# Designing a minibinder for a phage tail assembly chaperone

How does a small helical protein grip a surface that mixes charges, hydroxyl groups and aromatic rings? Covering nonpolar atoms is favorable, but polar groups stripped of water need new partners. This is the problem posed by our target, the Bacillales protein annotated as phage tail assembly chaperone E, or 41 or 14.

The target sequence, possibly a single domain: MTFTPKKKEFKSTAGNEYTFQTVPNSKQAEIVDIGTGLQGKVLNSKMMPQILEHVVVVPNGLKMDDFETWEELEEVTTAAFTFLRTGQ

The 90-residue starting binder: SKEKRIKVYMEPFNAYLQALKDMLKDIKKEPPKDPKAALLNAKLYFADAMNIVDMIVARGGEKEIKDTLKELEKTYKKVAKILEKLVANQ

Modelled complex:
């Protein structure tokens, strides 16, 4: 069995462009374990860096504080997380 | 604007709805090998979709999401009912 990553190009409301990539199942599980707290509640301070590091591949190396607004950060990481989880 | 943001979050919501619809289609065609794992996955898709609903509602989008939220709930209930029955029969 061979993992073949899927990629998605995403353009935010502000017009900024990103490329997302899926990860192998084991990496997805690790991301969820790190970014999720009790009862499966997403912890943004842990989940968003994981999404930016492992799922948002262009631009590479983004940190939460690189985003000018919370709205842009939230939009991008929500779209990337959704792509990770659903392939869409 | 709030209206633009509501439209933006409709896309991820519809992705989770479609994931549940695809799951429903698949489990009707063939029972899953591991129905406990499938049920957990359905619960997680539903939870992820409901987080998006909260984001939309926070921006005043109740009217925009109303009909598709009903569809999400109906689809999830069908998936859960089938899978819970399979889990109970193991």
């Amino acid at each position: 069995m061979t993992f073949t990553p899927k990629k998605k190009e995403f353009k935010s409301t502000a017009g900024n462009e990103y490329t997302f990539q899926t990860v192998p199942n084991s990496k997805q599980a690790e991301i969820v374990d790190i970014g999720t707290g009790l009862q499966g509640k997403v912890l943004n301070s842990k989940m968003m860096p994981q999404i930016l590091e492992h799922v948002v591949v262009v631009p590479n190396g983004l940190k939460m504080d690189d985003f000018e607004t919370w709205e842009e950060l939230e939009e991008v990481t929500t779209a990337a997380f959704t792509f990770l989880r659903t392939g869409q | 604007s709030k209206e633009k943001r509501i439209k933006v979050y409709m896309e991820p919501f519809n992705a989770y709805l479609q994931a549940l619809k695809d799951m429903l289609k698949d489990i009707k065609k063939e029972p899953p090998k591991d129905p406990k794992a499938a049920l957990l996955n359905a619960k997680l898709y539903f939870a992820d979709a409901m987080n998006i609903v909260d984001m939309i509602v926070a921006r005043g989008g109740e009217k925009e999401i109303k009909d598709t939220l009903k569809e999400l709930e109906k689809t999830y209930k069908k998936v859960a009912k089938i899978l819970e029955k399979l889990v109970a029969n193991q």

All structures and binding outcomes here come from computational prediction, not measurement.

The site centers on a target helix running from acidic E71, E74 and E75, past T78, F81 and T82, to R85 and T86. The binder meets it with helices 1 and 2. Mutations are always in the binder, and each variant is built from and compared with the best design so far, called the template.

## 1. I52G

The I52G variant is predicted to be a far weaker binder than the starting design. I52, on helix 2, only grazes target T78, yet without it no reliable complex emerges. Glycine may destabilize the helix or remove packing that supports the interface.

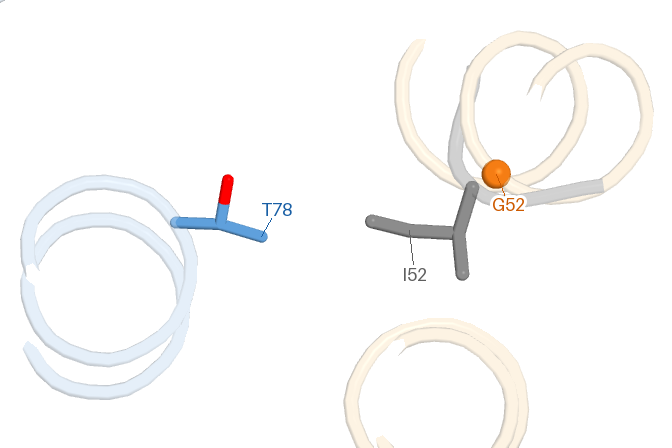
I52G near target T78, with the old side chain in gray, the new in orange and target residues in blue. Only one of the repeated predictions is pictured each time, with dashes for its possible hydrogen bonds; the discussion ignores those that don't recur across predictions.

## 2. Y16D and M55N

Between the template and the Y16D/M55N variant, prediction strongly favors the template. Y16 on helix 1 covers target T82, R85 and T86, while M55 on helix 2 lies against target E74 and T78. With smaller polar replacements, the binder's placement becomes uncertain, though neither mutation can be blamed separately.

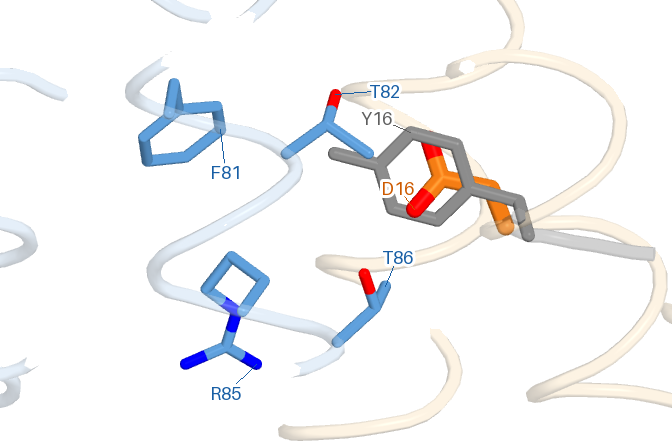
Y16D with target F81, T82, R85 and T86.

## 3. R59V

R59V improves predicted binding, and this variant becomes the template. Valine gives up the salt bridges from helix 2 to target E71 and E74, while binder V8 gains packing against target F10. These contacts do not readily explain the improvement.

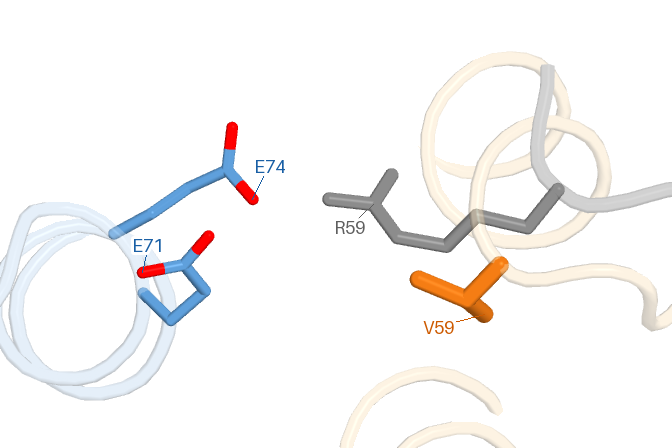
R59V with target E71 and E74.

## 4. A19F

The A19F variant is modelled as weaker than the template. Alanine on helix 1 brushes target T86 and Q88, whereas phenylalanine finds no lasting partner. Although binder Y45 gains packing against target R85 and T86, the new ring may fit this edge poorly.

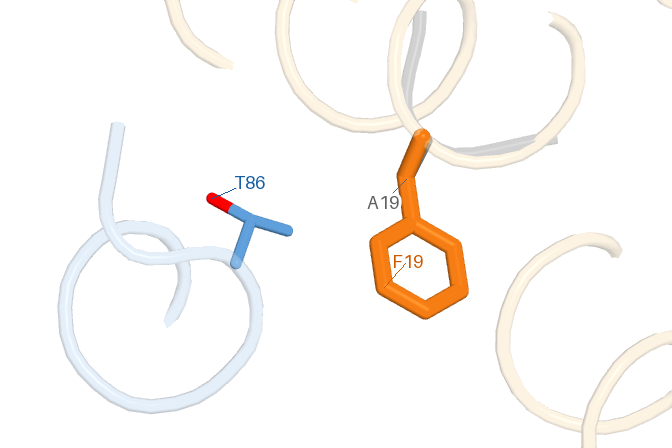
A19F near target T86.

## 5. P12H and L44E

Of the template and the P12H/L44E variant, the template is expected to bind far better. P12 on helix 1 rests against target T82, and L44 on helix 2 skims target R85. The variant has no dependable binding position, perhaps because one or both sites disfavor a polar side chain.

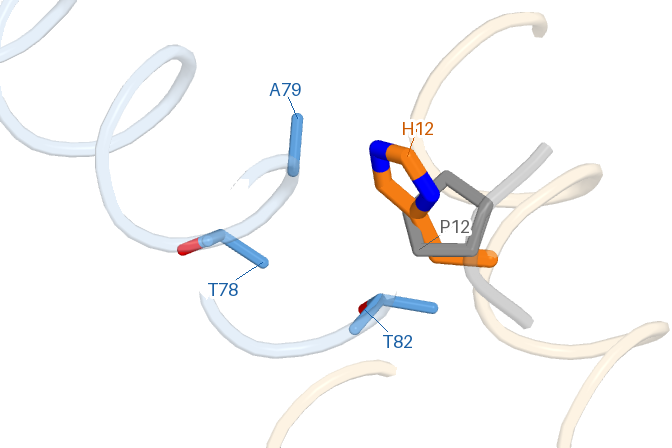
P12H with target T78, A79 and T82.

## 6. K4R and D48V

Together, K4R and D48V reduce computed binding. On helix 1, residue 4 loosens its contact with target T13. On helix 2, residue 48 trades its salt bridge to target R85 for packing against target F81. Losing that charge pair is a plausible cost, despite a new hydrogen bond from binder N41 to the same arginine.

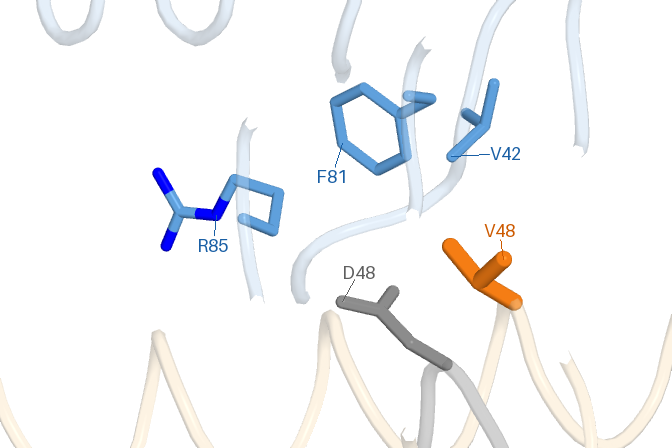
D48V with target V42, F81 and R85.

## 7. Y16Q and I52N

The Y16Q/I52N variant is a far weaker binder in prediction. In the template, Y16 covers target T82, R85 and T86, and I52 meets target T78. The variant cannot be placed with confidence. This echoes I52G, so losing the isoleucine may be enough to explain it.

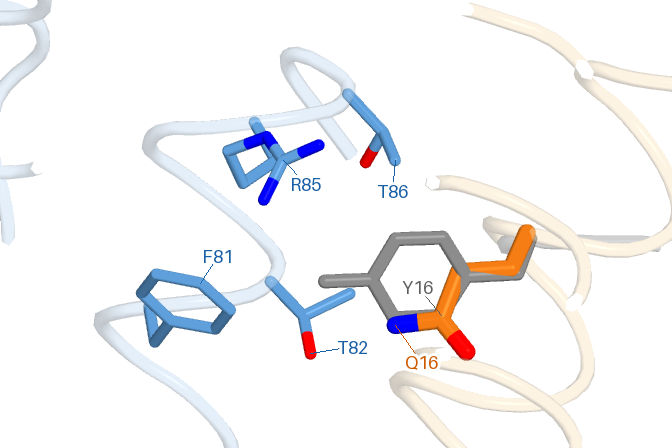
Y16Q, overlaid on the earlier design's pose, with target F81, T82, R85 and T86.

## 8. P12L and D48E

Between the template and the P12L/D48E variant, the better predicted binder is the variant, and both mutations carry forward. Leucine extends position 12's reach from target T82 to include T78 and A79. Glutamate keeps the salt bridge to target R85 and adds packing against it and target F81.

Elsewhere, binder Y45 gains packing with target R85, while binder R5 and Y9 lose theirs with target T13 and T78, respectively. The longer side chains probably fill the interface better, but their contributions cannot be separated.

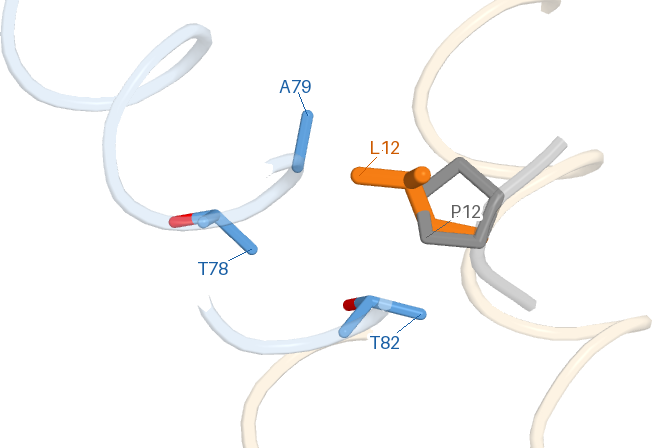
P12L with target T78, A79 and T82.

## 9. V8H and E48Y

V8H with E48Y greatly reduces modelled binding. Histidine on helix 1 leaves target F10 for S12 and hydrogen-bonds to target E75. Tyrosine lies against target V42, F81 and R85 but cannot form the salt bridge. Binder Y9 also loses its hydrogen bond to target E74. The new contacts apparently cannot replace the old.

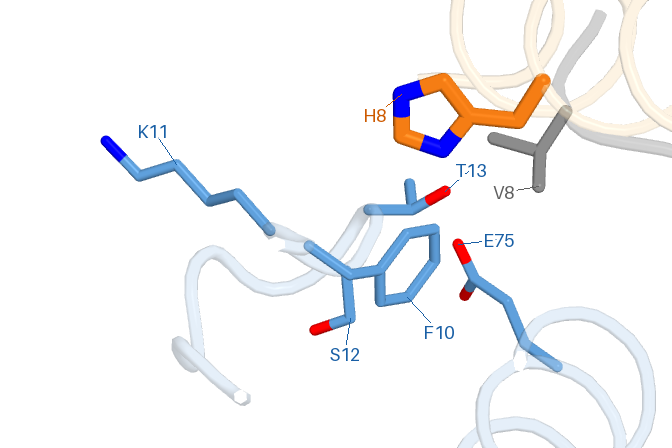
V8H with target F10, K11, S12, T13 and E75.

## 10. K2D and V59R

The K2D/V59R variant is predicted to be the stronger binder and becomes the template. Position 2, on helix 1, has no stable target contact before or after. The restored R59 pairs with target E74, and binder Y9 gains packing against target T78 and a hydrogen bond to the backbone of target E75.

Removing this arginine helped in variant 3. Its value may depend on the surrounding interface, or the gain may come from D2, since aspartate often stabilizes the start of a helix.

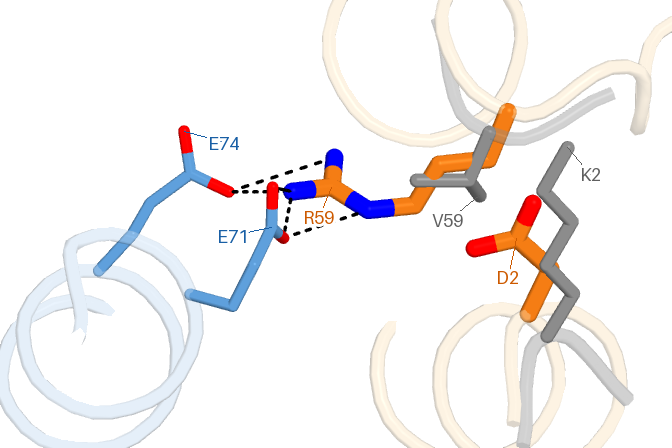
V59R and K2D, shown with target E71 and E74.

## 11. Y16A and R59W

Of the template and the Y16A/R59W variant, the template is by far the better computed binder. Alanine retains only a glancing contact with target T86, while tryptophan exchanges the salt bridge to target E74 for packing against target E71. Either change could contribute.

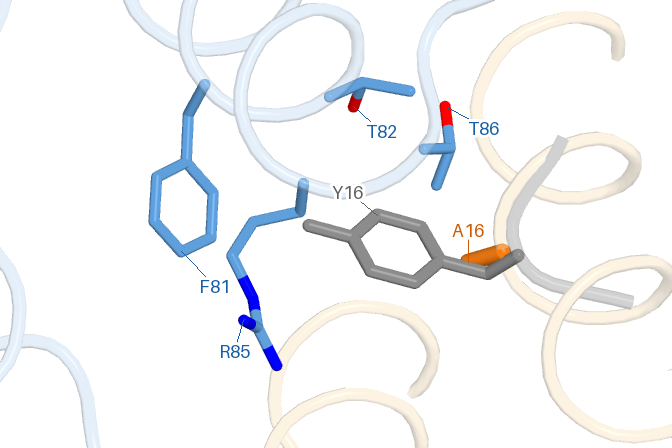
Y16A with target F81, T82, R85 and T86.

## 12. Y16G

Y16G leaves predicted binding about the same, so the template stays. Packing against target T82, R85 and T86 largely disappears, while binder N41 gains a hydrogen bond to target R85 and binder Y9 settles against target E74. The ring thus appears dispensable, which shifts suspicion toward M55N, I52N and R59W in the earlier pairs, without isolating them.

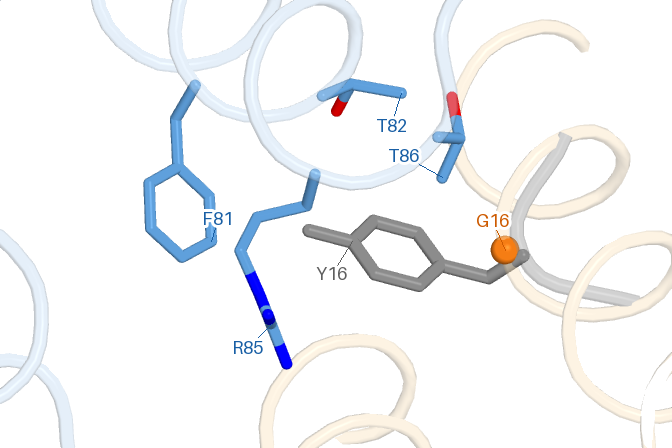
Y16G with target F81, T82, R85 and T86.

## 13. R5M and V8T

The R5M/V8T variant is modelled as neither stronger nor weaker, and is not kept. Methionine on helix 1 loses the salt bridge to target E75 but lies against target T13, E71 and E75, which may compensate. Threonine, shaped much like valine, preserves the contacts with target F10 and E75.

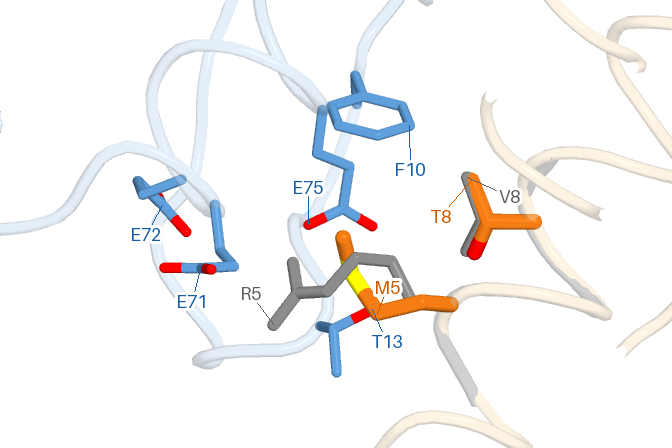
R5M and V8T with target F10, T13, E71, E72 and E75.

## 14. R5M and N51M

Between the template and the R5M/N51M variant, prediction favors neither, and the template remains. M5 repeats its exchange of charge pairing for packing. Position 51 on helix 2 goes from skimming target G40 and V42 to resting against target V42 and F81, while binder V8 loses target F10. Added packing need not bring a net gain.

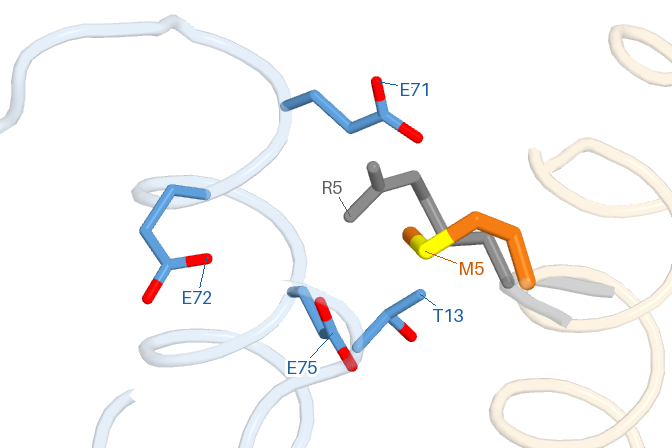
R5M with target T13, E71, E72 and E75.

## 15. F13A and Y16I

With F13A and Y16I, expected binding is comparable to the template's, and neither is adopted. Binder position 13, on helix 1, has no persistent target contact in either form. I16 only brushes target T82 and T86, again suggesting that the tyrosine's broad coverage is optional.

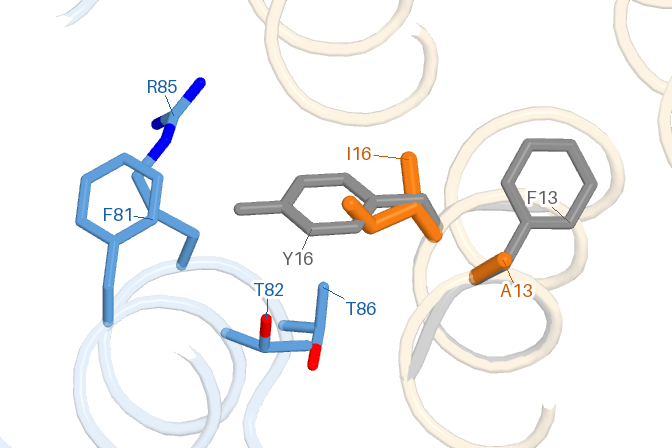
Y16I and F13A with target F81, T82, R85 and T86.

## 16. A47L and E48D

The A47L/E48D variant is predicted to bind more weakly. A47 on helix 2 sits against target G40, whereas leucine merely grazes target Q39 and G40. Aspartate keeps the contact with target F81 and the salt bridge to target R85, but loses packing against that arginine. Extra bulk at 47, shorter reach at 48, or both may be responsible.

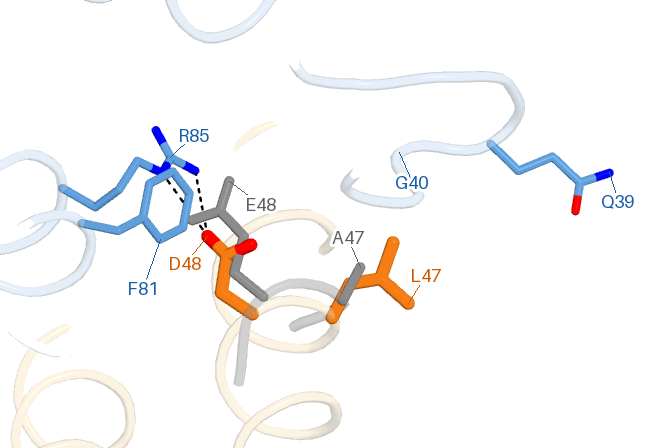
E48D and A47L with target Q39, G40, F81 and R85.

## 17. V8E and R59M

Of the template and the V8E/R59M variant, the better modelled binder is the template. E8 still meets target F10 and hydrogen-bonds to target T13, but brings negative charge close to target E75. M59 loses the salt bridge to target E74. Both changes plausibly worsen the match with this acidic patch.

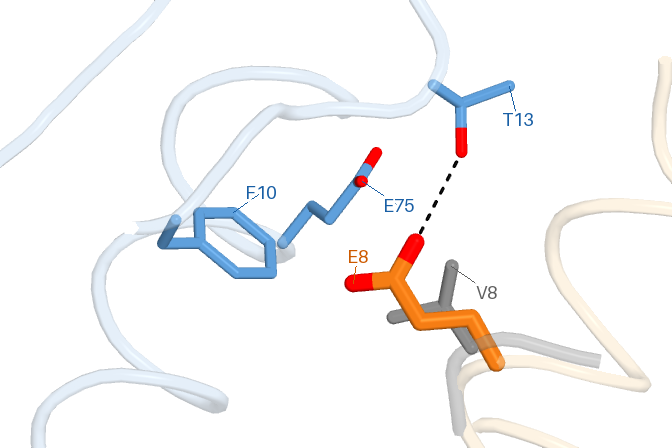
V8E with target F10, T13 and E75.

## 18. R5M and E73I

R5M with E73I has little effect on computed binding, so the template stands. M5 again replaces its salt bridge with packing against target T13, E71 and E75, and binder V8 loses target F10. Binder position 73, on helix 3, makes no sustained target contact with either side chain.

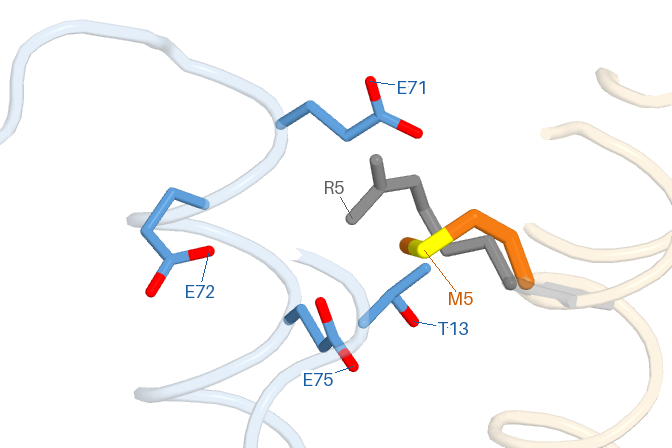
R5M with target T13, E71, E72 and E75.

## What this target wants from a binder

The best design is variant 10, predicted to bind far better than the start. It carries K2D, P12L and D48E, with position 59 returned to arginine.

Its sequence: SDEKRIKVYMELFNAYLQALKDMLKDIKKEPPKDPKAALLNAKLYFAEAMNIVDMIVARGGEKEIKDTLKELEKTYKKVAKILEKLVANQ

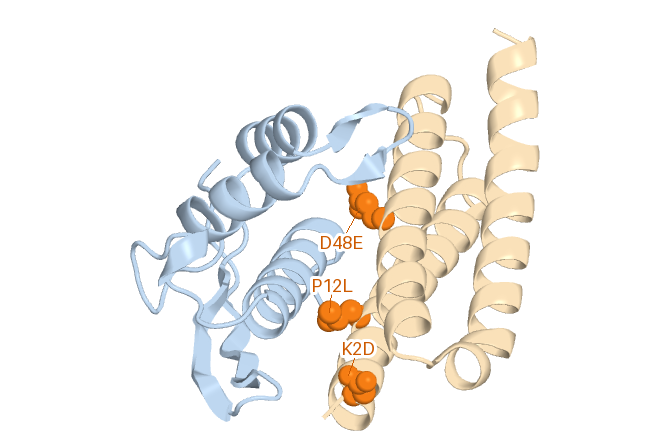
The final complex, with the target in pale blue, the binder in pale orange and side chains that differ from the start as orange spheres.

The predictions favor nonpolar packing along the middle of the target helix. Binder L12 covers target T78, A79 and T82, while binder Y9, I52 and M55 converge on target T78. Y9 also hydrogen-bonds to target E74 and E75, though it is never varied. Of these binder residues, only I52 has its importance tested by a lone mutation.

On either side, they favor complementary charge. Binder E48 both pairs with and lies along target R85, beside binder Y45. At the acidic end, binder R5 and R59 form salt bridges, although methionine is tolerated at 5 and the evidence at 59 is mixed. Compact side chains appear to suit binder positions 8 (valine or threonine) and 47 (alanine), while position 16 can do without its ring.

The predictions argue against glycine at 52 and phenylalanine at 19. More tentatively, because these come from paired mutations, they disfavor polar replacements at 12, 52 and 55, histidine or glutamate at 8, tryptophan at 59, and loss of the negative charge at 48.